# A nanobody against the helices of a YdhG-like protein

A glutamate projects from a helix of the target, a bacterial YdhG-like domain-containing protein, placing a negative charge beside a stretch of hydrophobic side chains. Our starting nanobody is modelled across this surface. All structures and binding effects here are predictions rather than measurements, and they may be mistaken.

Target sequence: MEEYQNIDEYINQFSGITKERLIGIRALVKEIAPEATEKISYGIPTFYLNGNLVHFAGYKTHIGFYPGAKGVAAFLDDVEGKYKYSKGTIQFPLNEEMPMDLIGKIVSFRTEENRLK

Starting nanobody: QVQLVESGGGLVQAGGSLRLSCAASGRTSSTFRMGWFRRAPGKEREFVATIYLKGGITFYTDSVKGRFTISRDHAKNTVSLQMNSLRPEDTAVYYCAAAVILRSGGRVTVKDYWGQGTRVTVSA

The two are predicted to dock like this:
């Protein structure tokens, strides 16, 4: 319900492993897409590069990762059977290791898509 | 390849201090973060502290905030964990970890490297 003005404000509401994972995703996206800008969209952390790039959020039992429909579809073989997902969303459980390699590949894919716009 | 070697573990009484060091060698220029994890007897490995190498942003698990400090020595490619006010529940094998971004032909891979661990025992 509260409107956050930036990703720092959003992340500071969390503690523990959830906060660390949000910081990790933010850092990974910045390394892969240094020209992307940060904002809050739909109440959650968002990177923008010629359109929305990815969103991410912390929840009680998982990290929500939102690469969009093309991001999920392009990596379905790595997601199906391993993570809960929907058309534009993948859930990463807090009780499992964070798949930073998969996240990096999805972000790289989405970054190249948006760079070509 | 990145190799990580921990040192500085040992036996200490509650309230004491230890400084762990992690020396990184190999292709370290692609490392974007380093950190410390620990595994206590009979428990799962848990996050302790991390440092993001660009900007030096640090993060700590709640149980060690104010007692542990992670720092980096750029010149020696080392990351250290200063552990003060140690408690028996800090007893664990401490592992250094590094996350490396690899880029090849437009493909990105993120790879984690782990040290073999150094044992810390805190007696009552």

Residues are numbered sequentially along each chain, not by an antibody scheme. The glutamate is target Glu20, which forms a salt bridge with binder Arg33. Farther along the helix, target Glu31 pairs with binder Lys54, while the nanobody's CDR3 loop reaches another helix at target Met100 and Asp101. Each trial mutates the working design, meaning the best nanobody so far, and is compared with it.

## Where CDR2 and CDR3 meet the helices

What happens when Lys54 to His, Val108 to Tyr and Val110 to Phe are made together?

Result: Computed binding goes down sharply, and the starting design stays. Lys54 has its salt bridge to target Glu31, Val108 rests on target Ile32 and Ser108, and Val110 on target Leu28, Met100 and Asp101. The variant cannot be placed reliably. A mostly neutral histidine may lose the charge pairing, and the aromatic rings may not fit where valines do.

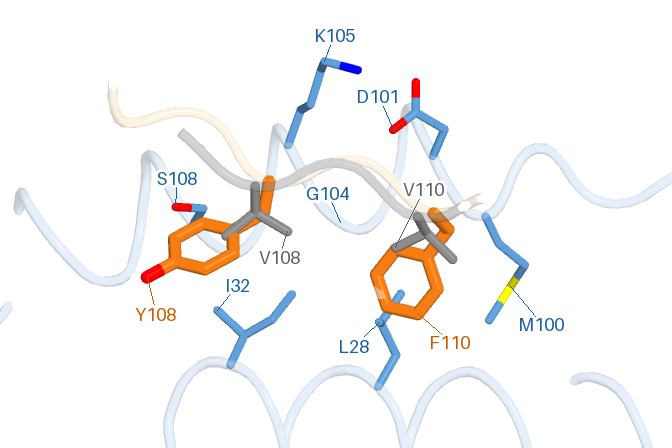
Val110 to Phe and Val108 to Tyr are overlaid on the earlier pose near target Leu28, Ile32, Met100 and Ser108, with old side chains gray, new ones orange and target residues blue. Throughout, dashed lines are the polar contacts of just the one model drawn; some don't hold up in repeat predictions, and the text doesn't count them.

How does the combination of Phe59 to Met, Ala99 to Leu and Val108 to Ile fare?

Result: Computed binding goes up, and all three mutations enter the working design. Met59 keeps the phenylalanine's contacts with target Lys19, Glu20 and Ile23 but gives up Gly16. Leu99 reaches target Met100, where alanine has no lasting partner. Ile108 stays on target Ile32 and leaves Ser108.

Elsewhere, binder Phe47 gains target Gly16 and Ile17, and binder Thr50 gains a hydrogen bond to target Glu20. Binder Phe32 and Lys54 stop packing against target Glu31, and binder Val110 leaves target Leu28. The new hydrophobic contact at Met100 plausibly helps, but no single mutation can take the credit.

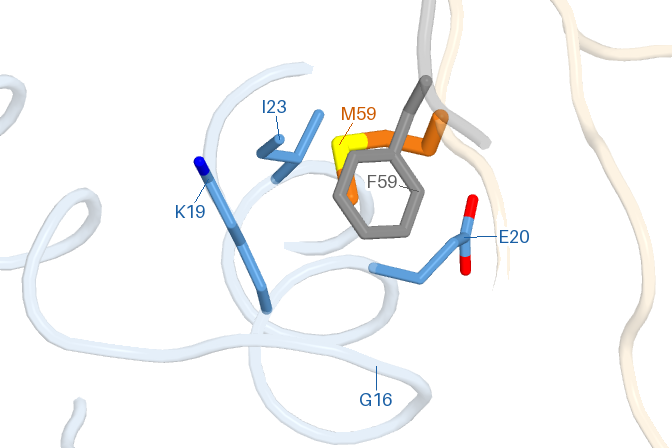
Phe59 to Met is shown with target Gly16, Lys19, Glu20 and Ile23.

## The CDR2 turn and the edge of CDR3

What does Gly55 to Arg do on its own?

Result: It sends computed binding far down. Gly55 has no steady contact with the target, and the arginine variant has no dependable pose, so contacts do not explain the loss. Glycine allows backbone angles that other residues find costly, and CDR2 may need that freedom here.

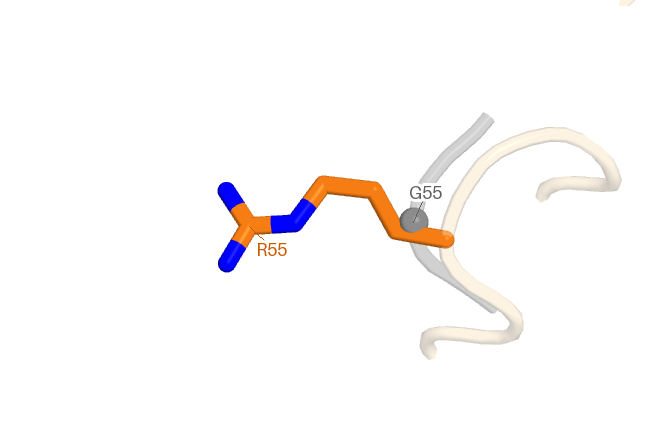
Gly55 to Arg is overlaid on the earlier pose, with no target residue near enough to draw.

What if Gly55 to Arg comes with Tyr52 to Leu and Arg107 to Gly?

Result: Computed binding again goes down steeply. In the working design, Tyr52 lies against target Ile23, Gly24 and Ala27 and hydrogen bonds to Glu20 and the Gly24 backbone. A leucine side chain cannot make such bonds. Neither Gly55 nor Arg107 has a regular target partner, and the variant's placement is too uncertain to assign blame.

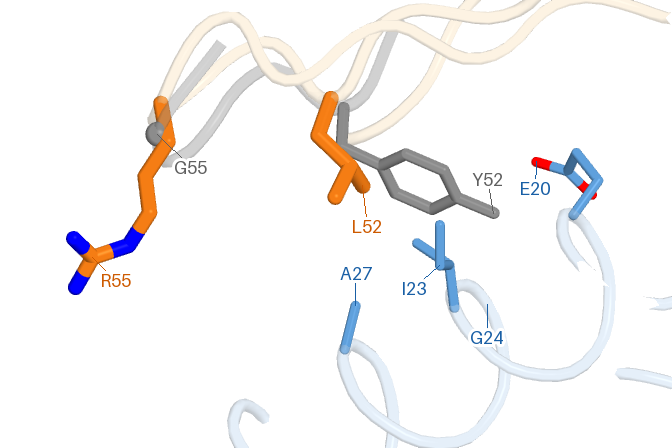
Tyr52 to Leu and Gly55 to Arg appear on the earlier pose beside target Glu20, Ile23, Gly24 and Ala27.

And Gly55 to Arg together with Ile57 to Ser and Thr109 to Phe?

Result: The drop in computed binding is large. Ile57 only grazes target Ile23, as Thr109 does target Asp101, so little direct contact is at stake. No trustworthy pose emerges, and Arg55, already costly alone, could account for the outcome.

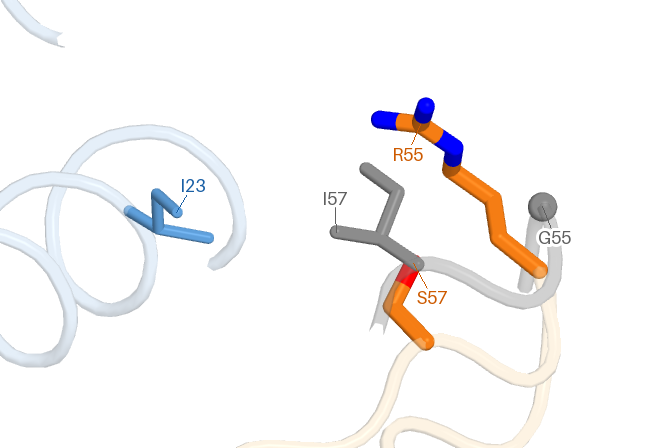
Gly55 to Arg and Ile57 to Ser are shown with target Ile23.

What is the effect of Thr109 to Phe alone?

Result: Computed binding goes down by a wide margin. Where threonine brushes target Asp101, phenylalanine settles against target Lys105. Across the interface, however, binder Asp62 loses a hydrogen bond to target Ser15. The ring may shift how the whole nanobody sits, so that a new local contact comes at a price elsewhere.

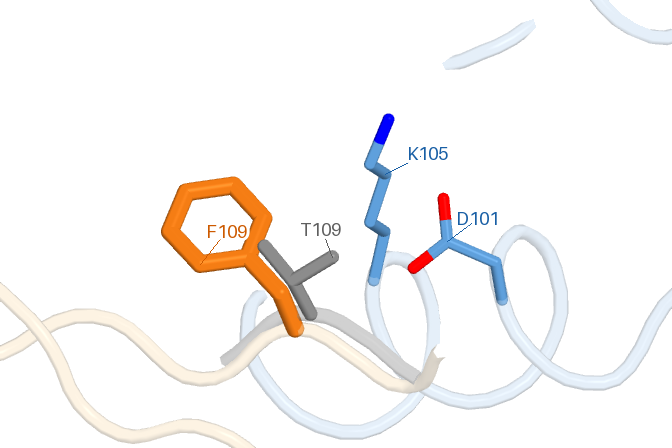
Thr109 to Phe is shown with target Asp101 and Lys105.

## Around target Glu20 and Gly24

How does the design respond to Arg33 to Ala?

Result: Computed binding goes down heavily. Arg33 forms the salt bridge with target Glu20, and alanine has neither the reach nor the charge to replace it. The variant finds no convincing position on the target, which suggests that this charge pair helps anchor the nanobody.

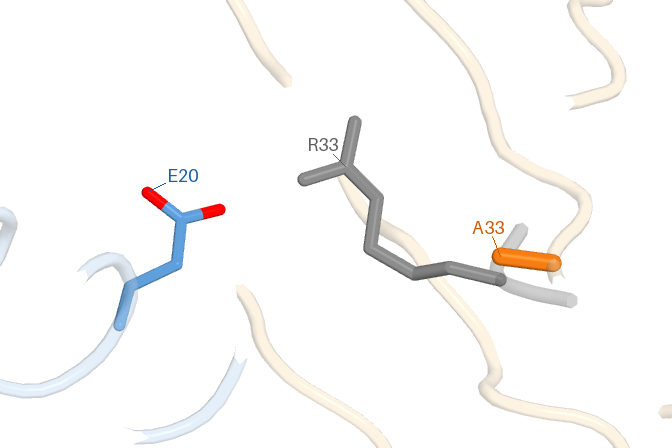
Arg33 to Ala is shown with target Glu20.

What comes of Tyr52 to Leu, Ile57 to Ser and Met59 to Phe?

Result: Computed binding ends up much lower. All three original residues meet target Ile23, Ile57 only lightly, and Met59 also covers target Lys19 and Glu20. The new contacts cannot be read with confidence. Phe59 fits the starting interface, so the loss of Tyr52 is a likelier cause, though it is not isolated here.

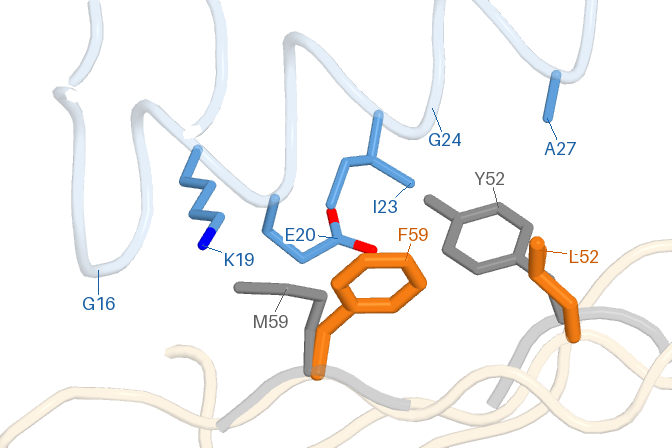
Met59 to Phe and Tyr52 to Leu are set on the earlier pose near target Lys19, Glu20, Ile23 and Gly24.

What about Phe32 to Tyr, Tyr52 to Leu and Thr109 to Glu?

Result: This set also takes computed binding far down, leaving no clear pose. Phe32 lies on target Ala27 and Leu28, a nonpolar patch that may not welcome a hydroxyl. Glu109 would bring a negative charge near target Asp101, which threonine just skims. Either could add to the loss of Tyr52's hydrogen bonds.

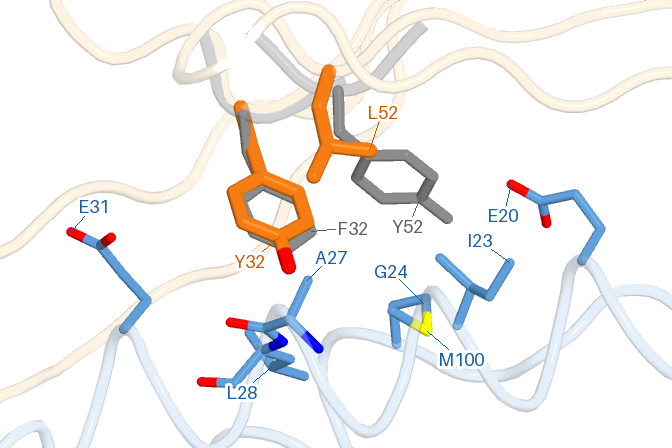
Phe32 to Tyr and Tyr52 to Leu are overlaid on the earlier pose with target Glu20, Gly24, Ala27, Leu28 and Glu31.

What does Tyr52 to Leu do without other mutations?

Result: By itself, it drives computed binding sharply down, and the nanobody's position becomes uncertain. Target Gly24 has no side chain, leaving a shallow spot beside Ile23 and Ala27 where the tyrosine ring can lie while hydrogen bonding to Glu20 and the Gly24 backbone. Leucine is hydrophobic but branched and without a hydroxyl, so greasiness alone appears insufficient.

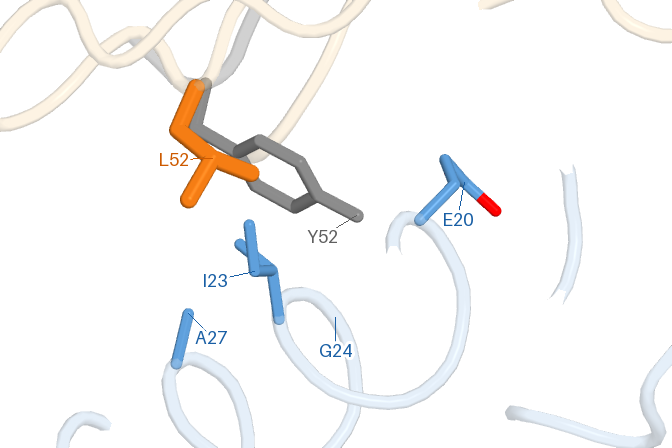
Tyr52 to Leu is shown with target Glu20, Ile23, Gly24 and Ala27.

## The hydrophobic surface under CDR3

What follows from Ile108 to Tyr?

Result: Computed binding goes down a long way. Ile108 nestles against target Ile32, whereas the tyrosine variant has no reliable fit. Both valine and isoleucine are accommodated here, so the space probably suits a compact aliphatic group better than a long ring with a polar tip.

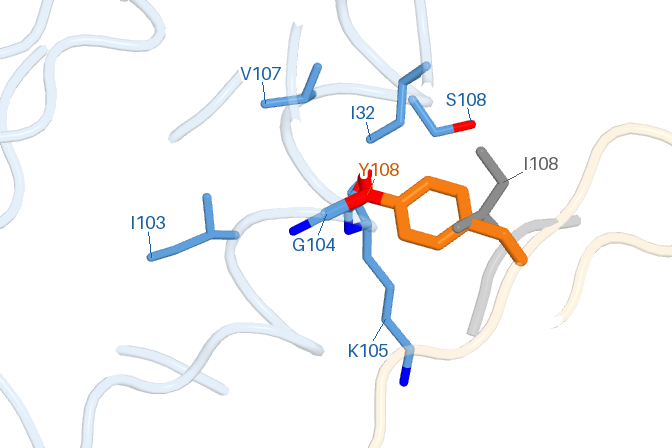
Ile108 to Tyr is shown among target Ile32, Gly104, Lys105, Val107 and Ser108.

How do Phe32 to Tyr, Met59 to Phe and Ile101 to Tyr work as a set?

Result: They lower computed binding greatly. Ile101 sits against target Leu28 and Glu31, Phe32 against target Ala27 and Leu28, and Met59 around target Glu20. Every replacement is bulkier, so crowding is a reasonable guess, but there is no credible pose to confirm it.

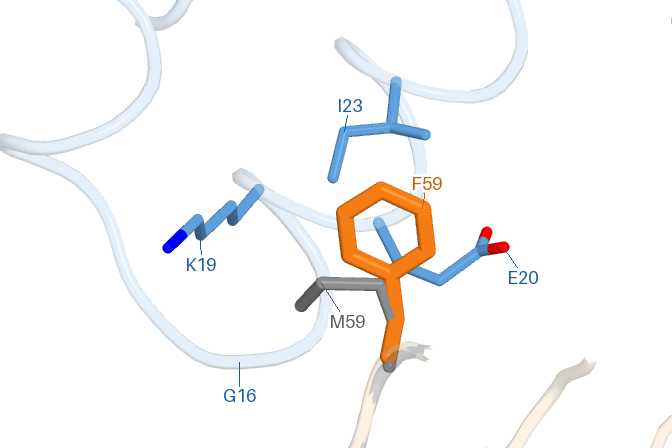
Met59 to Phe appears on the earlier pose with target Gly16, Lys19, Glu20 and Ile23.

What happens with Lys54 to Tyr, Ile57 to Val and Val110 to Arg?

Result: Computed binding goes down steeply. Tyrosine cannot keep Lys54's salt bridge to target Glu31, and valine shortens a side chain that scarcely reaches target Ile23. Val110 lies against target Met100 and Asp101 and makes a backbone hydrogen bond to the latter. Arginine could in principle pair with that aspartate but may be too long for the space. With the pose unresolved, these effects cannot be separated.

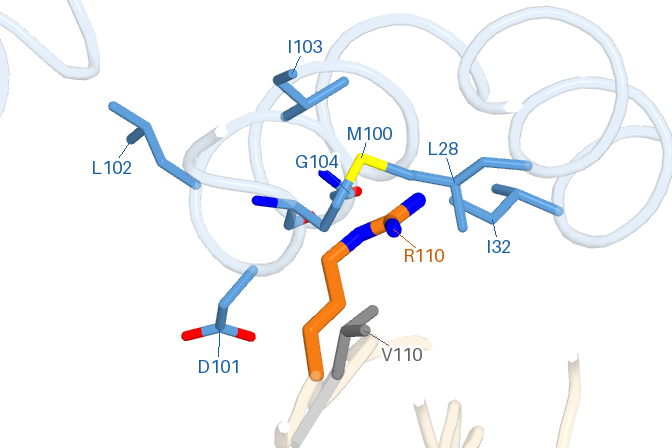
Val110 to Arg is overlaid on the earlier pose near target Leu28, Ile32, Met100 and Asp101.

Where do Leu99 to Phe, Gly106 to Thr and Thr109 to Gly lead?

Result: Computed binding falls far below that of the working design. Leu99 touches target Met100, while Gly106 and Thr109 make only glancing contact with target Ser108 and Asp101, respectively. The variant's contacts are unknown. The ring may crowd Met100, or removing one glycine and adding another may reshape CDR3.

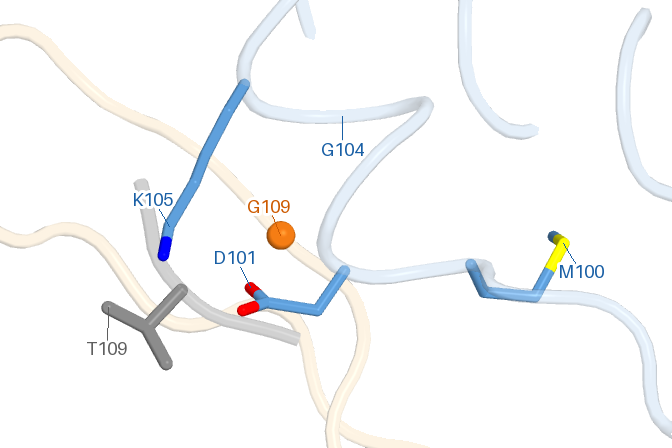
Thr109 to Gly is set on the earlier pose with target Met100, Asp101, Gly104 and Lys105.

What if Leu99 to Phe and Thr109 to Gly are joined instead by Tyr52 to Leu?

Result: Once more, computed binding goes down sharply, with no settled pose. Losing the tyrosine's contacts around target Glu20 and Gly24 could be enough, so this trial says little about the CDR3 mutations near target Met100 and Asp101.

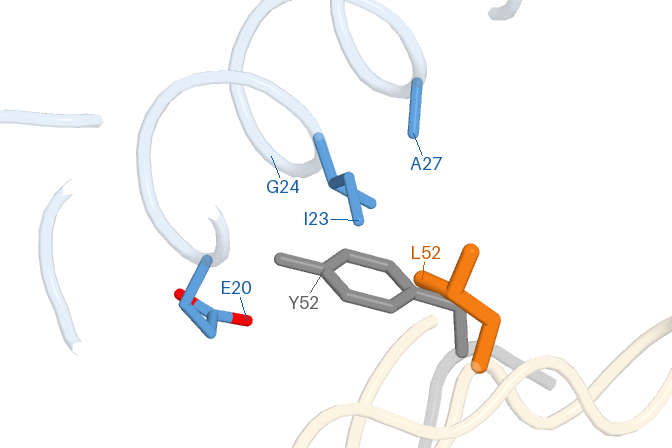
Tyr52 to Leu is overlaid on the earlier pose beside target Glu20, Ile23, Gly24 and Ala27.

## The CDR1 and CDR2 loops

What does Ser30 to Gly do in CDR1?

Result: Computed binding goes up, and Gly30 joins the working design. Neither serine nor glycine makes a lasting target contact here, but binder Phe32 and Lys54 regain their packing against target Glu31. The effect looks indirect: a more pliable CDR1 may let nearby side chains settle closer to the helix.

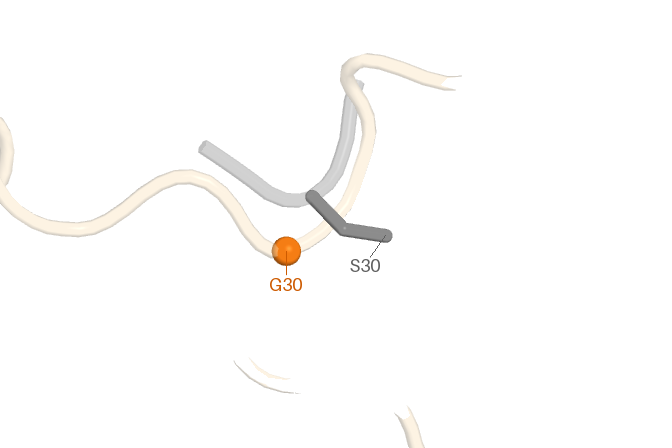
Ser30 to Gly is shown, with no target residue close enough to include.

How does Gly55 to Arg fare with binder Gly30 in place?

Result: Computed binding goes far down, as before. Gly55 still has no steady partner, and the variant cannot be positioned with confidence. A loss in both backgrounds fits the idea that the shape of CDR2 depends on this glycine.

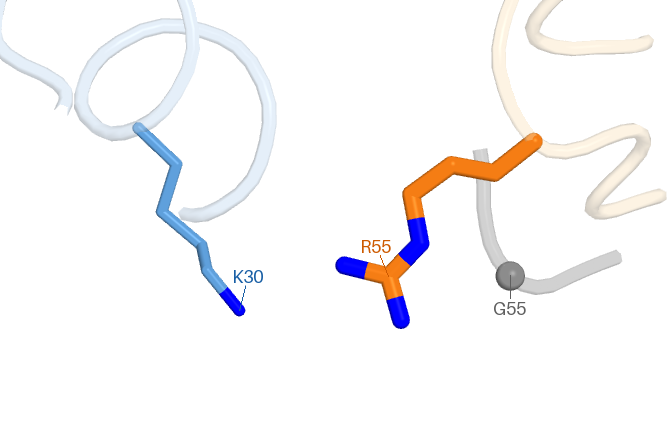
Gly55 to Arg is shown with target Lys30.

What about Tyr52 to Gln?

Result: Computed binding drops steeply, and the working design keeps Tyr52. Glutamine can form hydrogen bonds, in principle even those tyrosine makes to target Glu20 and Gly24, but it has no ring to lay across Ile23, Gly24 and Ala27. No reliable pose is found. Taken with the leucine trial, this suggests the position needs a flat surface and a polar tip together.

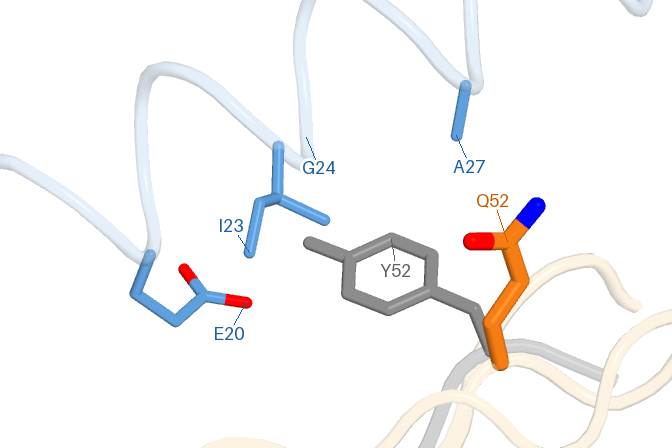
Tyr52 to Gln appears on the earlier pose with target Glu20, Ile23, Gly24 and Ala27.

## The whole interface

The best design carries Ser30 to Gly, Phe59 to Met, Ala99 to Leu and Val108 to Ile. Its computed binding is far above that of the starting nanobody, and its interface is confidently predicted.

Final sequence: QVQLVESGGGLVQAGGSLRLSCAASGRTSGTFRMGWFRRAPGKEREFVATIYLKGGITMYTDSVKGRFTISRDHAKNTVSLQMNSLRPEDTAVYYCAALVILRSGGRITVKDYWGQGTRVTVSA

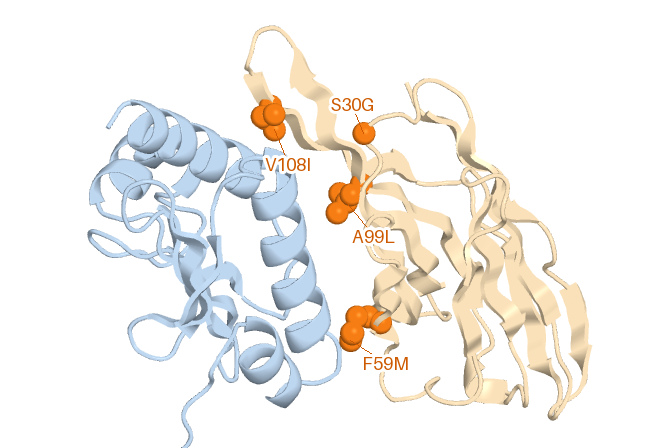
The final complex has the target in pale blue and the binder in pale orange, with side chains that differ from the start as orange spheres.

The predictions favor a binder that meets target Glu20 and Glu31 with positive charges. Glu20 takes a salt bridge from binder Arg33 and hydrogen bonds from Thr50 and Tyr52. Glu31 pairs with binder Lys54, while its backbone accepts a hydrogen bond from binder Arg103. In the final model, framework Arg45 also pairs with target Glu97. Single mutations give the clearest support to Arg33 and to Tyr52, whose ring covers target Gly24.

Around these polar contacts, the predictions favor hydrophobic side chains of moderate size: binder Met59 on target Ile23, Leu99 and Val110 on target Met100, Ile101 alongside Phe32 on target Leu28, and Ile108 on target Ile32. They also prefer glycine at binder positions 30 and 55, probably for loop shape.

They disfavor removing Arg33, replacing Tyr52 with leucine or glutamine, and putting arginine at 55, tyrosine at 108 or phenylalanine at 109. Larger residues at 99, 101 and 110 and the loss of Lys54 also accompany poor computed binding, but they are tested only in combinations, so those warnings are less certain.